Client: The target is an LpdD-like chaperone-like domain-containing protein.

Target sequence: METQFSRQEGEMPYRVSISAVPIGNDLVVMVCGGEKPHVGAVAVSIHRPSLKNPELTSATTSVFTLVGHKEDELAKVMAQKIASTLRKNVILTAGIHIDDISDEGIKIIETNCRILLESLISHYLNE

Starting minibinder sequence: GRIIRLTYSQLEALLADFLANPDNYSDEEQEVLEALRIFYQIGSLQSYSVYEEDVGKDITISRDLEDGTIEVDVDFEDGDVTIDIDDDDN

A model of the two together, with the target as the first chain:
């Protein structure tokens, strides 16, 4: 029915990879990158009608962040946007690690993630 | 947005009171206490958060790695939430 999505963005050490696997109307999404990919946070985003305007779609997002990791904002932003935009329930893992990352490096990672997110959304909107 | 800091003992006492006396808490306070309960029950998380995109409700429960203090960060854009044992009725 819908196809899998897999893309990379950026160059090492700032390369980010995203994979999405459809399961019915739901998505399982994996975001990883950097020098030592892992799982740092898990987001579950459940779409629902907006409480402010039932004709629009919104989401409730829960994020679990594992001890010693900080990917919660990334996981939240990506899962929430996918769920509310595509009307799909999302389970998303995020794990990006770069030793001693600079503020500029963080901005590069954020840019790469934004590009991948837009590409993922475009992929499923065009199916 | 409001930030509350709890020791682990204070967290346990607060959850025990919530379980015994849920009607003493507003609906919004109960939302925060349920997030606290999940964080406490899992036990090995750096943080647990719940976000309601359209109404701007953000609840984050996190652990300070330096002293073990539990931080409860509540940001309800469209409303106020007060979880303050000292401010309620004491």

Consultant: None of these binders has been made or tested; structures and binding effects alike are predictions.

Client: For the first step, is E53Q a good or bad idea for binding?

Consultant: A good idea: predicted affinity rises, and this becomes the current lead. Binder Glu53, in a loop, hydrogen-bonds to target Ser58, Ala59 and Ser84, whereas Gln53 keeps only the packing against target Gln80. Elsewhere, binder Asp58 gains a salt bridge to target Lys76, but binder Asp54 loses some contacts. This mixed exchange doesn't clearly explain the improvement.

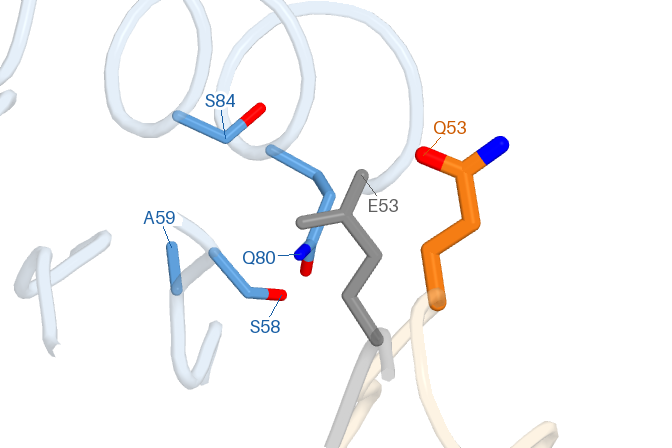
E53Q, with the old side chain gray, the new one orange, and target Ser58, Ala59, Gln80 and Ser84 blue. Each close-up shows one of several predicted models, with close polar atoms joined by dashes; the text goes by what most predictions agree on, which may be fewer bonds.

Client: Would you expect I42K/Q46W/S49L/D58S to help the current lead engage the target?

Consultant: No, it should hinder engagement badly, and no reliable complex emerges. In the lead, binder Ile42 rests on target Phe64, and binder Gln46 and Ser49 pair their backbones with target Thr65 and Val63. Bulkier side chains might disturb that strand pairing, while D58S removes the charge facing target Lys76.

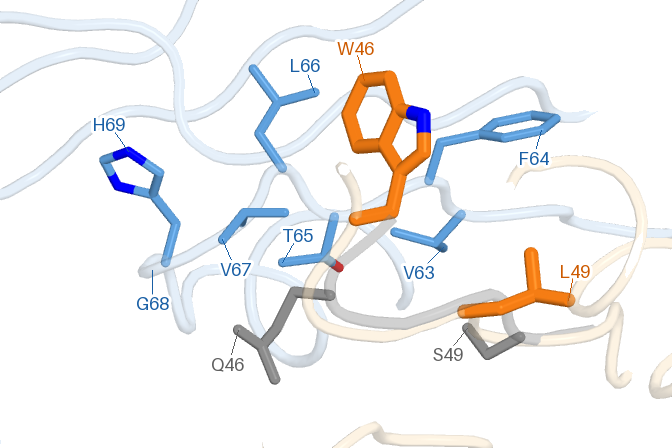
Q46W and S49L, overlaid on the earlier pose, with target Val63 through His69.

Client: Should E52A go into affinity maturation?

Consultant: No, it is predicted to undermine binding severely. Glu52, on the binder's pairing strand, forms a salt bridge with target Arg48 and both hydrogen-bonds to and packs against target Thr60. Alanine only grazes them, probably because it is too short and has no polar group.

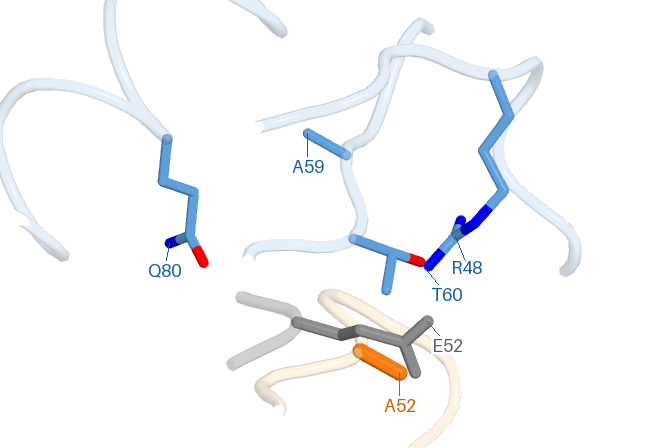
E52A with target Arg48, Ala59 and Thr60.

Client: Is the Q46V variant's binding stronger or weaker?

Consultant: Weaker, by prediction. Binder Gln46 lies against target Val67 and hydrogen-bonds to the backbone of target Gly68. Valine does neither, and the binder shifts so that this position pairs with target Val63 instead of Thr65. Glutamine's reach may help keep the strands aligned.

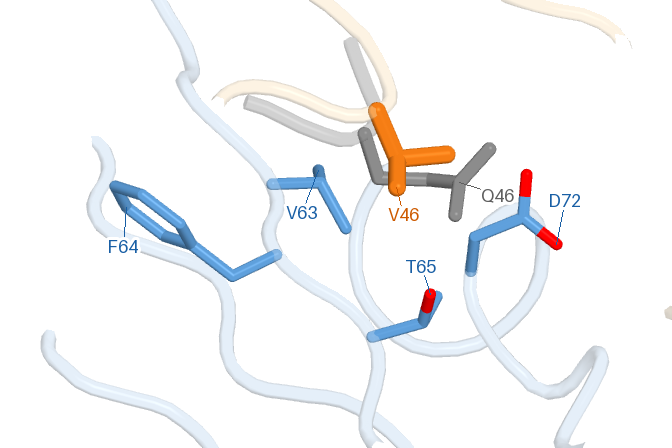
Q46V, with the old binder overlaid on the new pose, beside target Val63, Phe64 and Thr65.

Client: Say we engineer in L45N/Y48F/D54N/T60K. Gain, loss or no real change?

Consultant: A large predicted loss, with no dependable placement of the binder. L45N puts a polar group where leucine meets the ring of target Phe64, and D54N removes the charge paired with target Arg48. Either could hurt, but this step can't separate them from the other substitutions.

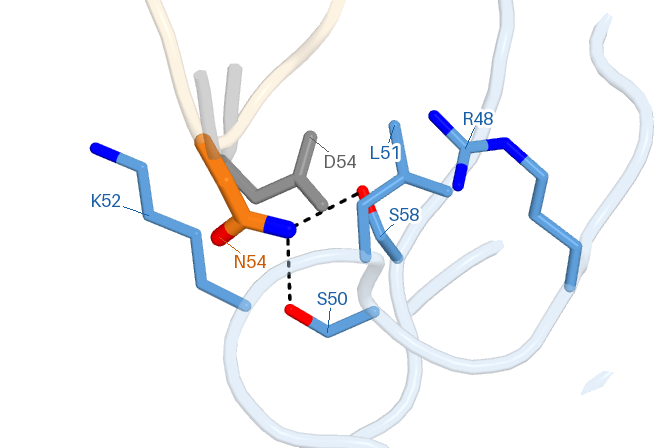
D54N with target Arg48, Ser50 and Ser58.

Client: What about L45W, good idea or bad?

Consultant: Bad; predicted binding drops sharply. Binder Leu45, in a loop, touches target Phe64, and tryptophan extends that to target Thr65 and Leu66. However, binder Tyr48 loses its packing with target Ser62, and binder Glu77 its salt bridge to target Lys52. The large ring may gain local contact at the expense of the wider fit.

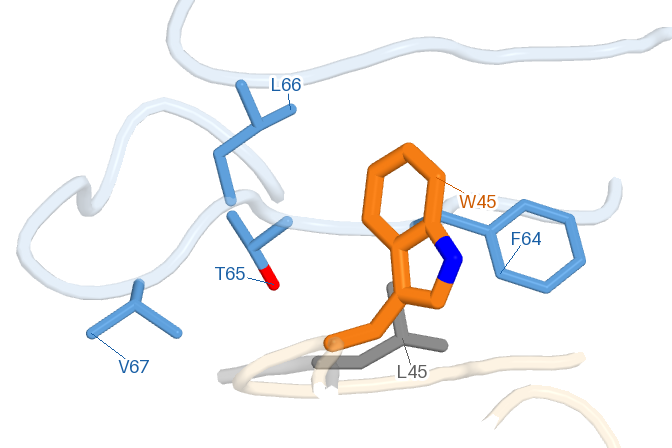
L45W with target Phe64, Thr65 and Leu66.

Client: Would Q46Y/E52Y/V55I/T60S help engagement?

Consultant: No, it should hinder it greatly. Binder Tyr46 keeps the strand pairing but lacks the hydrogen bond to target Gly68. Binder Tyr52 still leans on target Thr60, without glutamate's hydrogen bond or salt bridge. Added packing between binder Ile55 and target Lys52 apparently can't compensate.

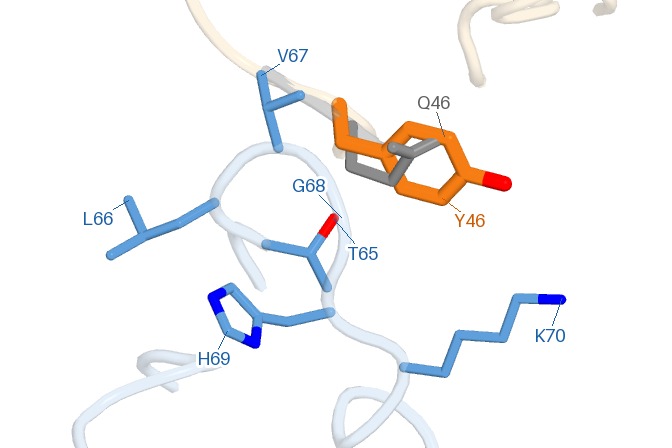
Q46Y with target Thr65, Val67 and Gly68.

Client: Does E52L belong in affinity maturation?

Consultant: No, it is expected to undermine binding heavily, and the binder's position becomes uncertain. Leucine offers more bulk than alanine but cannot reproduce glutamate's polar bonds to target Arg48 and Thr60. Hydrophobic bulk alone seems insufficient here.

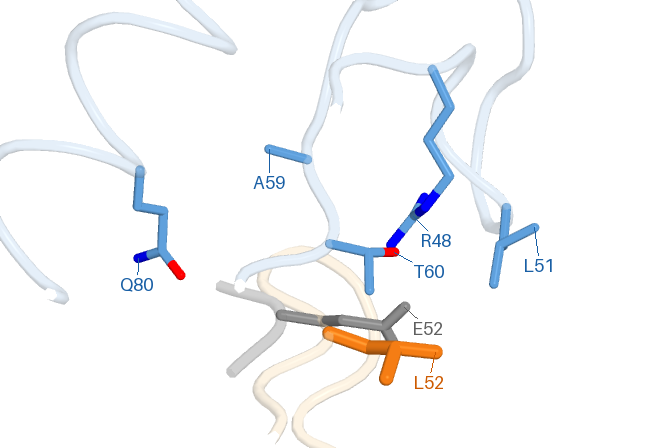
E52L with target Arg48 and Thr60.

Client: Stronger or weaker with S44A/L45V/E52D/E77K?

Consultant: Much weaker, as modelled. Binder Asp52 retains glutamate's contacts, and binder Val45 still meets target Phe64. But E77K turns a salt bridge with target Lys52 into neighbouring positive charges, and binder Gln46 loses its bond to target Gly68. Repulsion is plausible, though not isolated.

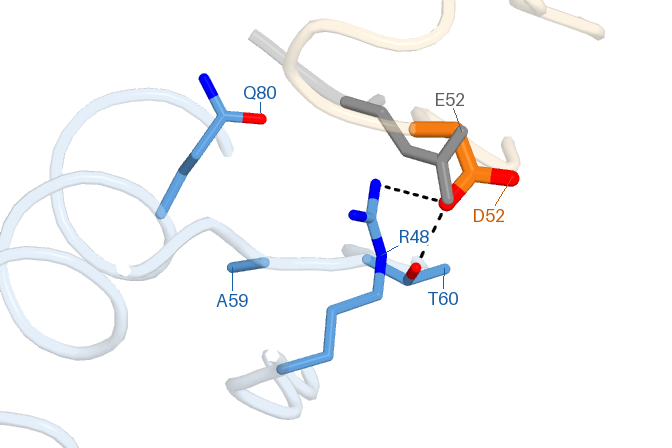
E52D with target Arg48 and Thr60.

Client: Suppose we introduce Y48H/S49V/D54L/V55T. Gain, loss or neither?

Consultant: A heavy computed loss, leaving no trustworthy bound structure. Leucine cannot replace binder Asp54's bonds to target Arg48, Ser50 and Ser58. The set also shrinks the binder ring beside target Phe64 and puts a more polar residue by target Leu51, so the blame may be shared.

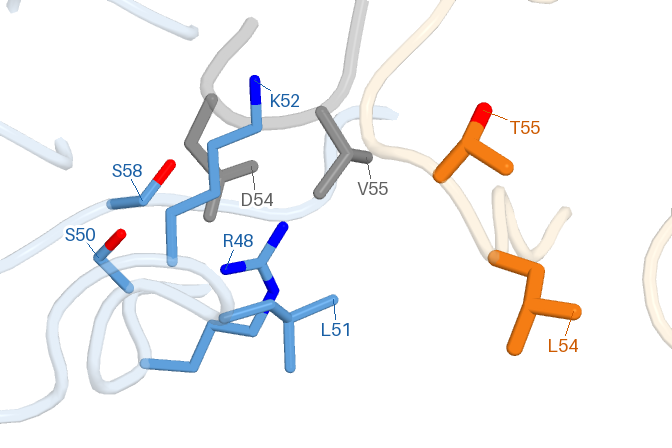
D54L and V55T, overlaid on the earlier pose, with target Arg48, Ser50, Leu51 and Ser58.

Client: Is Q41E/I42V/Y51H/E52K a good or bad idea?

Consultant: Good: predicted affinity rises, and these substitutions join E53Q in the current lead. In the binder's helix, position 41 stays out of steady contact, and Val42 gives up isoleucine's contact with target Phe64. Binder His51 keeps tyrosine's backbone bond to target Thr61 and its packing against target Lys76.

Binder Lys52 loses glutamate's polar bonds but still lies against target Thr60, perhaps through its long, flexible stem. The salt bridge from this position to target Arg48 thus seems dispensable in this combination. The contacts don't explain the gain, and no single substitution can be credited.

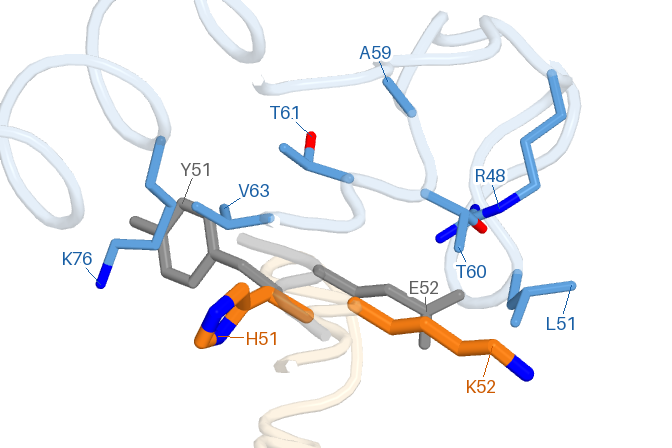
Y51H and E52K with target Arg48, Thr60, Thr61 and Lys76.

Client: Would you expect L45I/Q46E/Y48R/S49T to help this lead?

Consultant: No, it should hinder binding severely, with no convincing docked arrangement. Binder Tyr48 hydrogen-bonds to target Ser62 and sits against target Phe64. Losing that ring while adding charges along the pairing strand may spoil the fit.

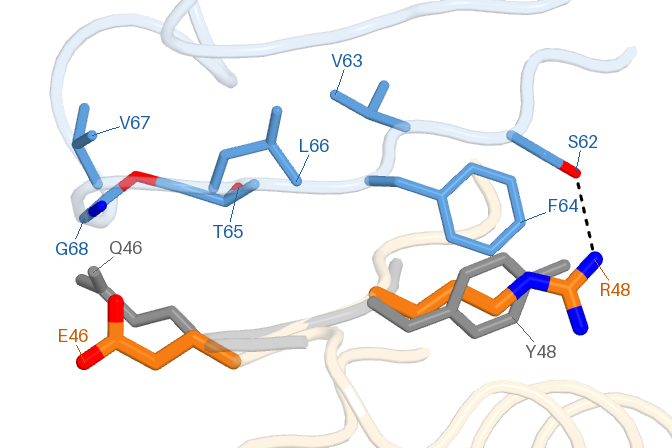
Q46E and Y48R with target Ser62 through Gly68.

Client: Should we take Y48V/K52Q/D54W/V55L into affinity maturation?

Consultant: No; predicted binding falls steeply, and the new contacts can't be trusted. Valine lacks tyrosine's reach toward target Ser62 and Phe64, while tryptophan puts a bulky, uncharged ring at the polar site around target Arg48. Against those changes, K52Q can't be judged separately.

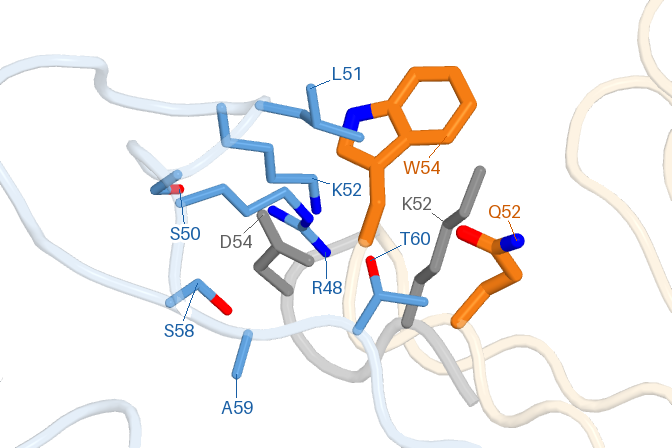
D54W and K52Q, overlaid on the earlier pose, with target Arg48, Ser50, Ser58 and Thr60.

Client: Pick the word for L45F/Y48L/V50I/H51F: stronger or weaker?

Consultant: Weaker, by a wide predicted margin. Binder Phe45 adds contact with target Leu66, binder Phe51 adds target Val63, and binder position 50 remains peripheral. Binder Leu48, however, loses tyrosine's hold on target Ser62, which may outweigh the extra hydrophobic packing.

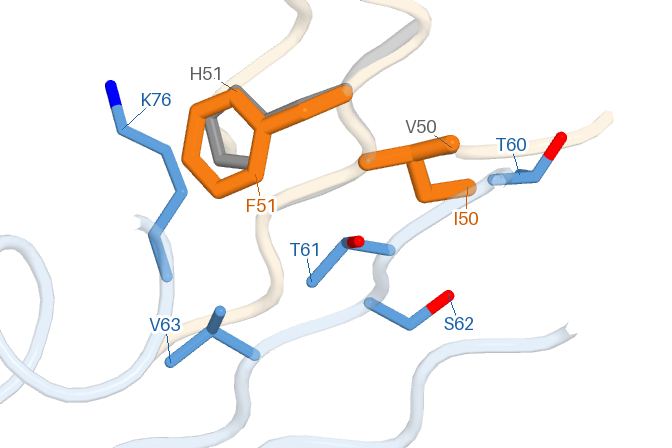
H51F and V50I with target Thr61, Ser62, Val63 and Lys76.

Client: Say we put in D54P. Gain, loss or no change?

Consultant: A large predicted loss, without a settled binding mode. Proline cannot supply binder Asp54's salt bridge to target Arg48 or its hydrogen bonds to target Ser50, Ser58 and the Leu51 backbone. Its rigid ring could also distort the binder's loop.

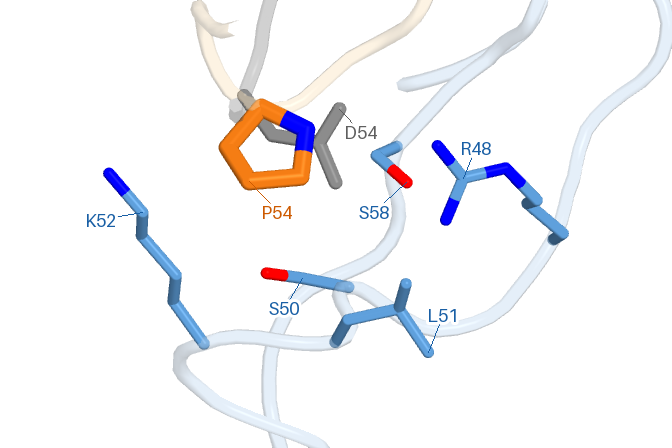
D54P with target Arg48, Ser50, Leu51 and Ser58.

Client: And S44N, good idea or bad?

Consultant: Neither, really. Predicted binding holds steady, and the current lead keeps Ser44. Neither side chain makes lasting contact with the target from this binder loop, which probably explains the tolerance.

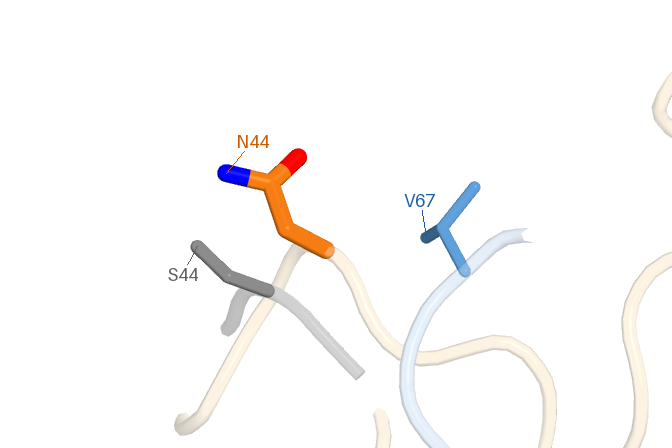
S44N with target Val67.

Client: Would Y48L alone help engagement?

Consultant: No, it should hinder it greatly. Leucine still touches target Phe64 but loses both the hydrogen bond and the packing with target Ser62, and binder Gln46 stops packing against target Thr65. Tyrosine seems suited to this patch because it offers both a ring and a hydroxyl.

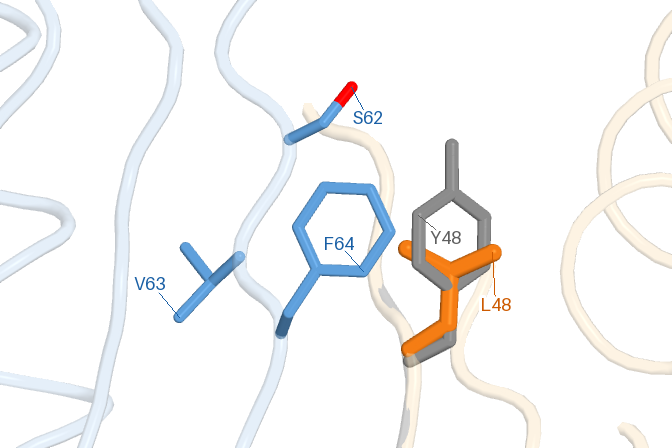
Y48L with target Ser62, Val63 and Phe64.

Client: Is Q46K/D54M/V55W/E77W one for affinity maturation?

Consultant: No, computed binding is far poorer, and no clear complex forms. Methionine removes the binder's negative charge beside target Arg48, and tryptophans may crowd target Leu51 and Lys52. Replacing binder Gln46 could add to the damage.

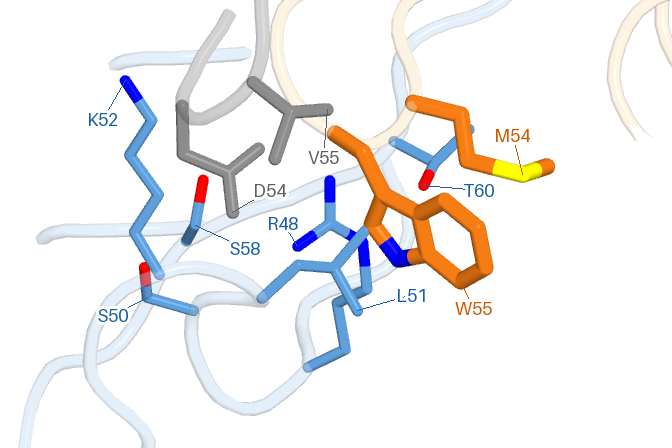
D54M and V55W, overlaid on the earlier pose, with target Arg48, Leu51 and Lys52.

Client: Stronger or weaker for Q46S/S47A/Y48F/H51A?

Consultant: Far weaker in prediction, with the binder's placement unresolved. The substitutions remove hydroxyls facing target Thr65 and Ser62 and shorten side chains reaching target Gly68 and Lys76. Backbone pairing probably needs such side-chain support.

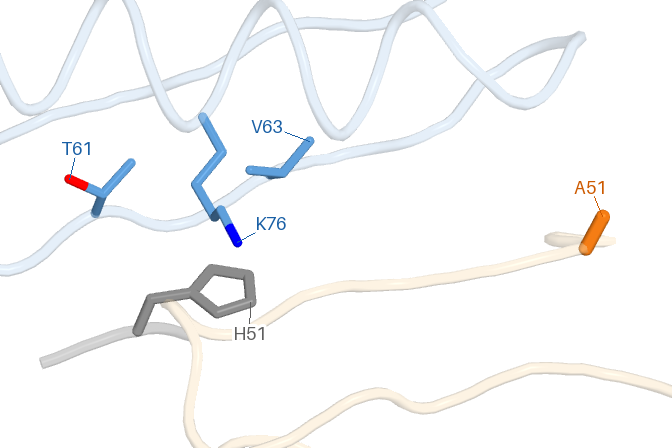
H51A, overlaid on the earlier pose, with target Thr61, Val63 and Lys76.

Client: Which design comes out best overall?

Consultant: The one carrying Q41E/I42V/Y51H/E52K/E53Q. It is predicted to bind far better than the start, with a confidently modelled interface.

Final sequence: GRIIRLTYSQLEALLADFLANPDNYSDEEQEVLEALRIFYEVGSLQSYSVHKQDVGKDITISRDLEDGTIEVDVDFEDGDVTIDIDDDDN

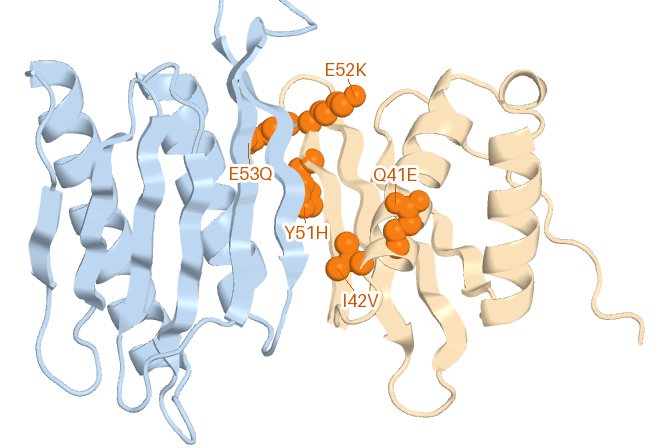
The final complex, with the target pale blue, the binder pale orange, and side chains that differ from the start as orange spheres.

Client: So what does this target want from a binder?

Consultant: The predictions favor a binder strand, here Gln46 to Lys52, whose backbone pairs with target Thr61, Val63 and Thr65. Along it, they prefer a long polar Gln46 reaching target Gly68 and an aromatic, hydroxyl-bearing Tyr48 spanning target Ser62 and Phe64. Binder Ser47 adds a hydrogen bond to target Thr65, and histidine or tyrosine at binder position 51 meets target Lys76. Binder position 52 seems to suit a long, charged side chain against target Thr60: glutamate, or lysine with its accompanying substitutions.

In the binder's loops, they favor neutral Gln53 over glutamate, and a small, acidic Asp54 facing target Arg48, Ser50 and Ser58, although only proline probes Asp54 in isolation. Modest hydrophobic residues, binder Leu45 and Val55, cover target Phe64 and Leu51.

The predictions argue against tryptophan at binder position 45, valine at 46, leucine at 48, alanine or leucine at 52, and proline at 54. More broadly, they discourage trading the binder's polar contacts for hydrophobic bulk.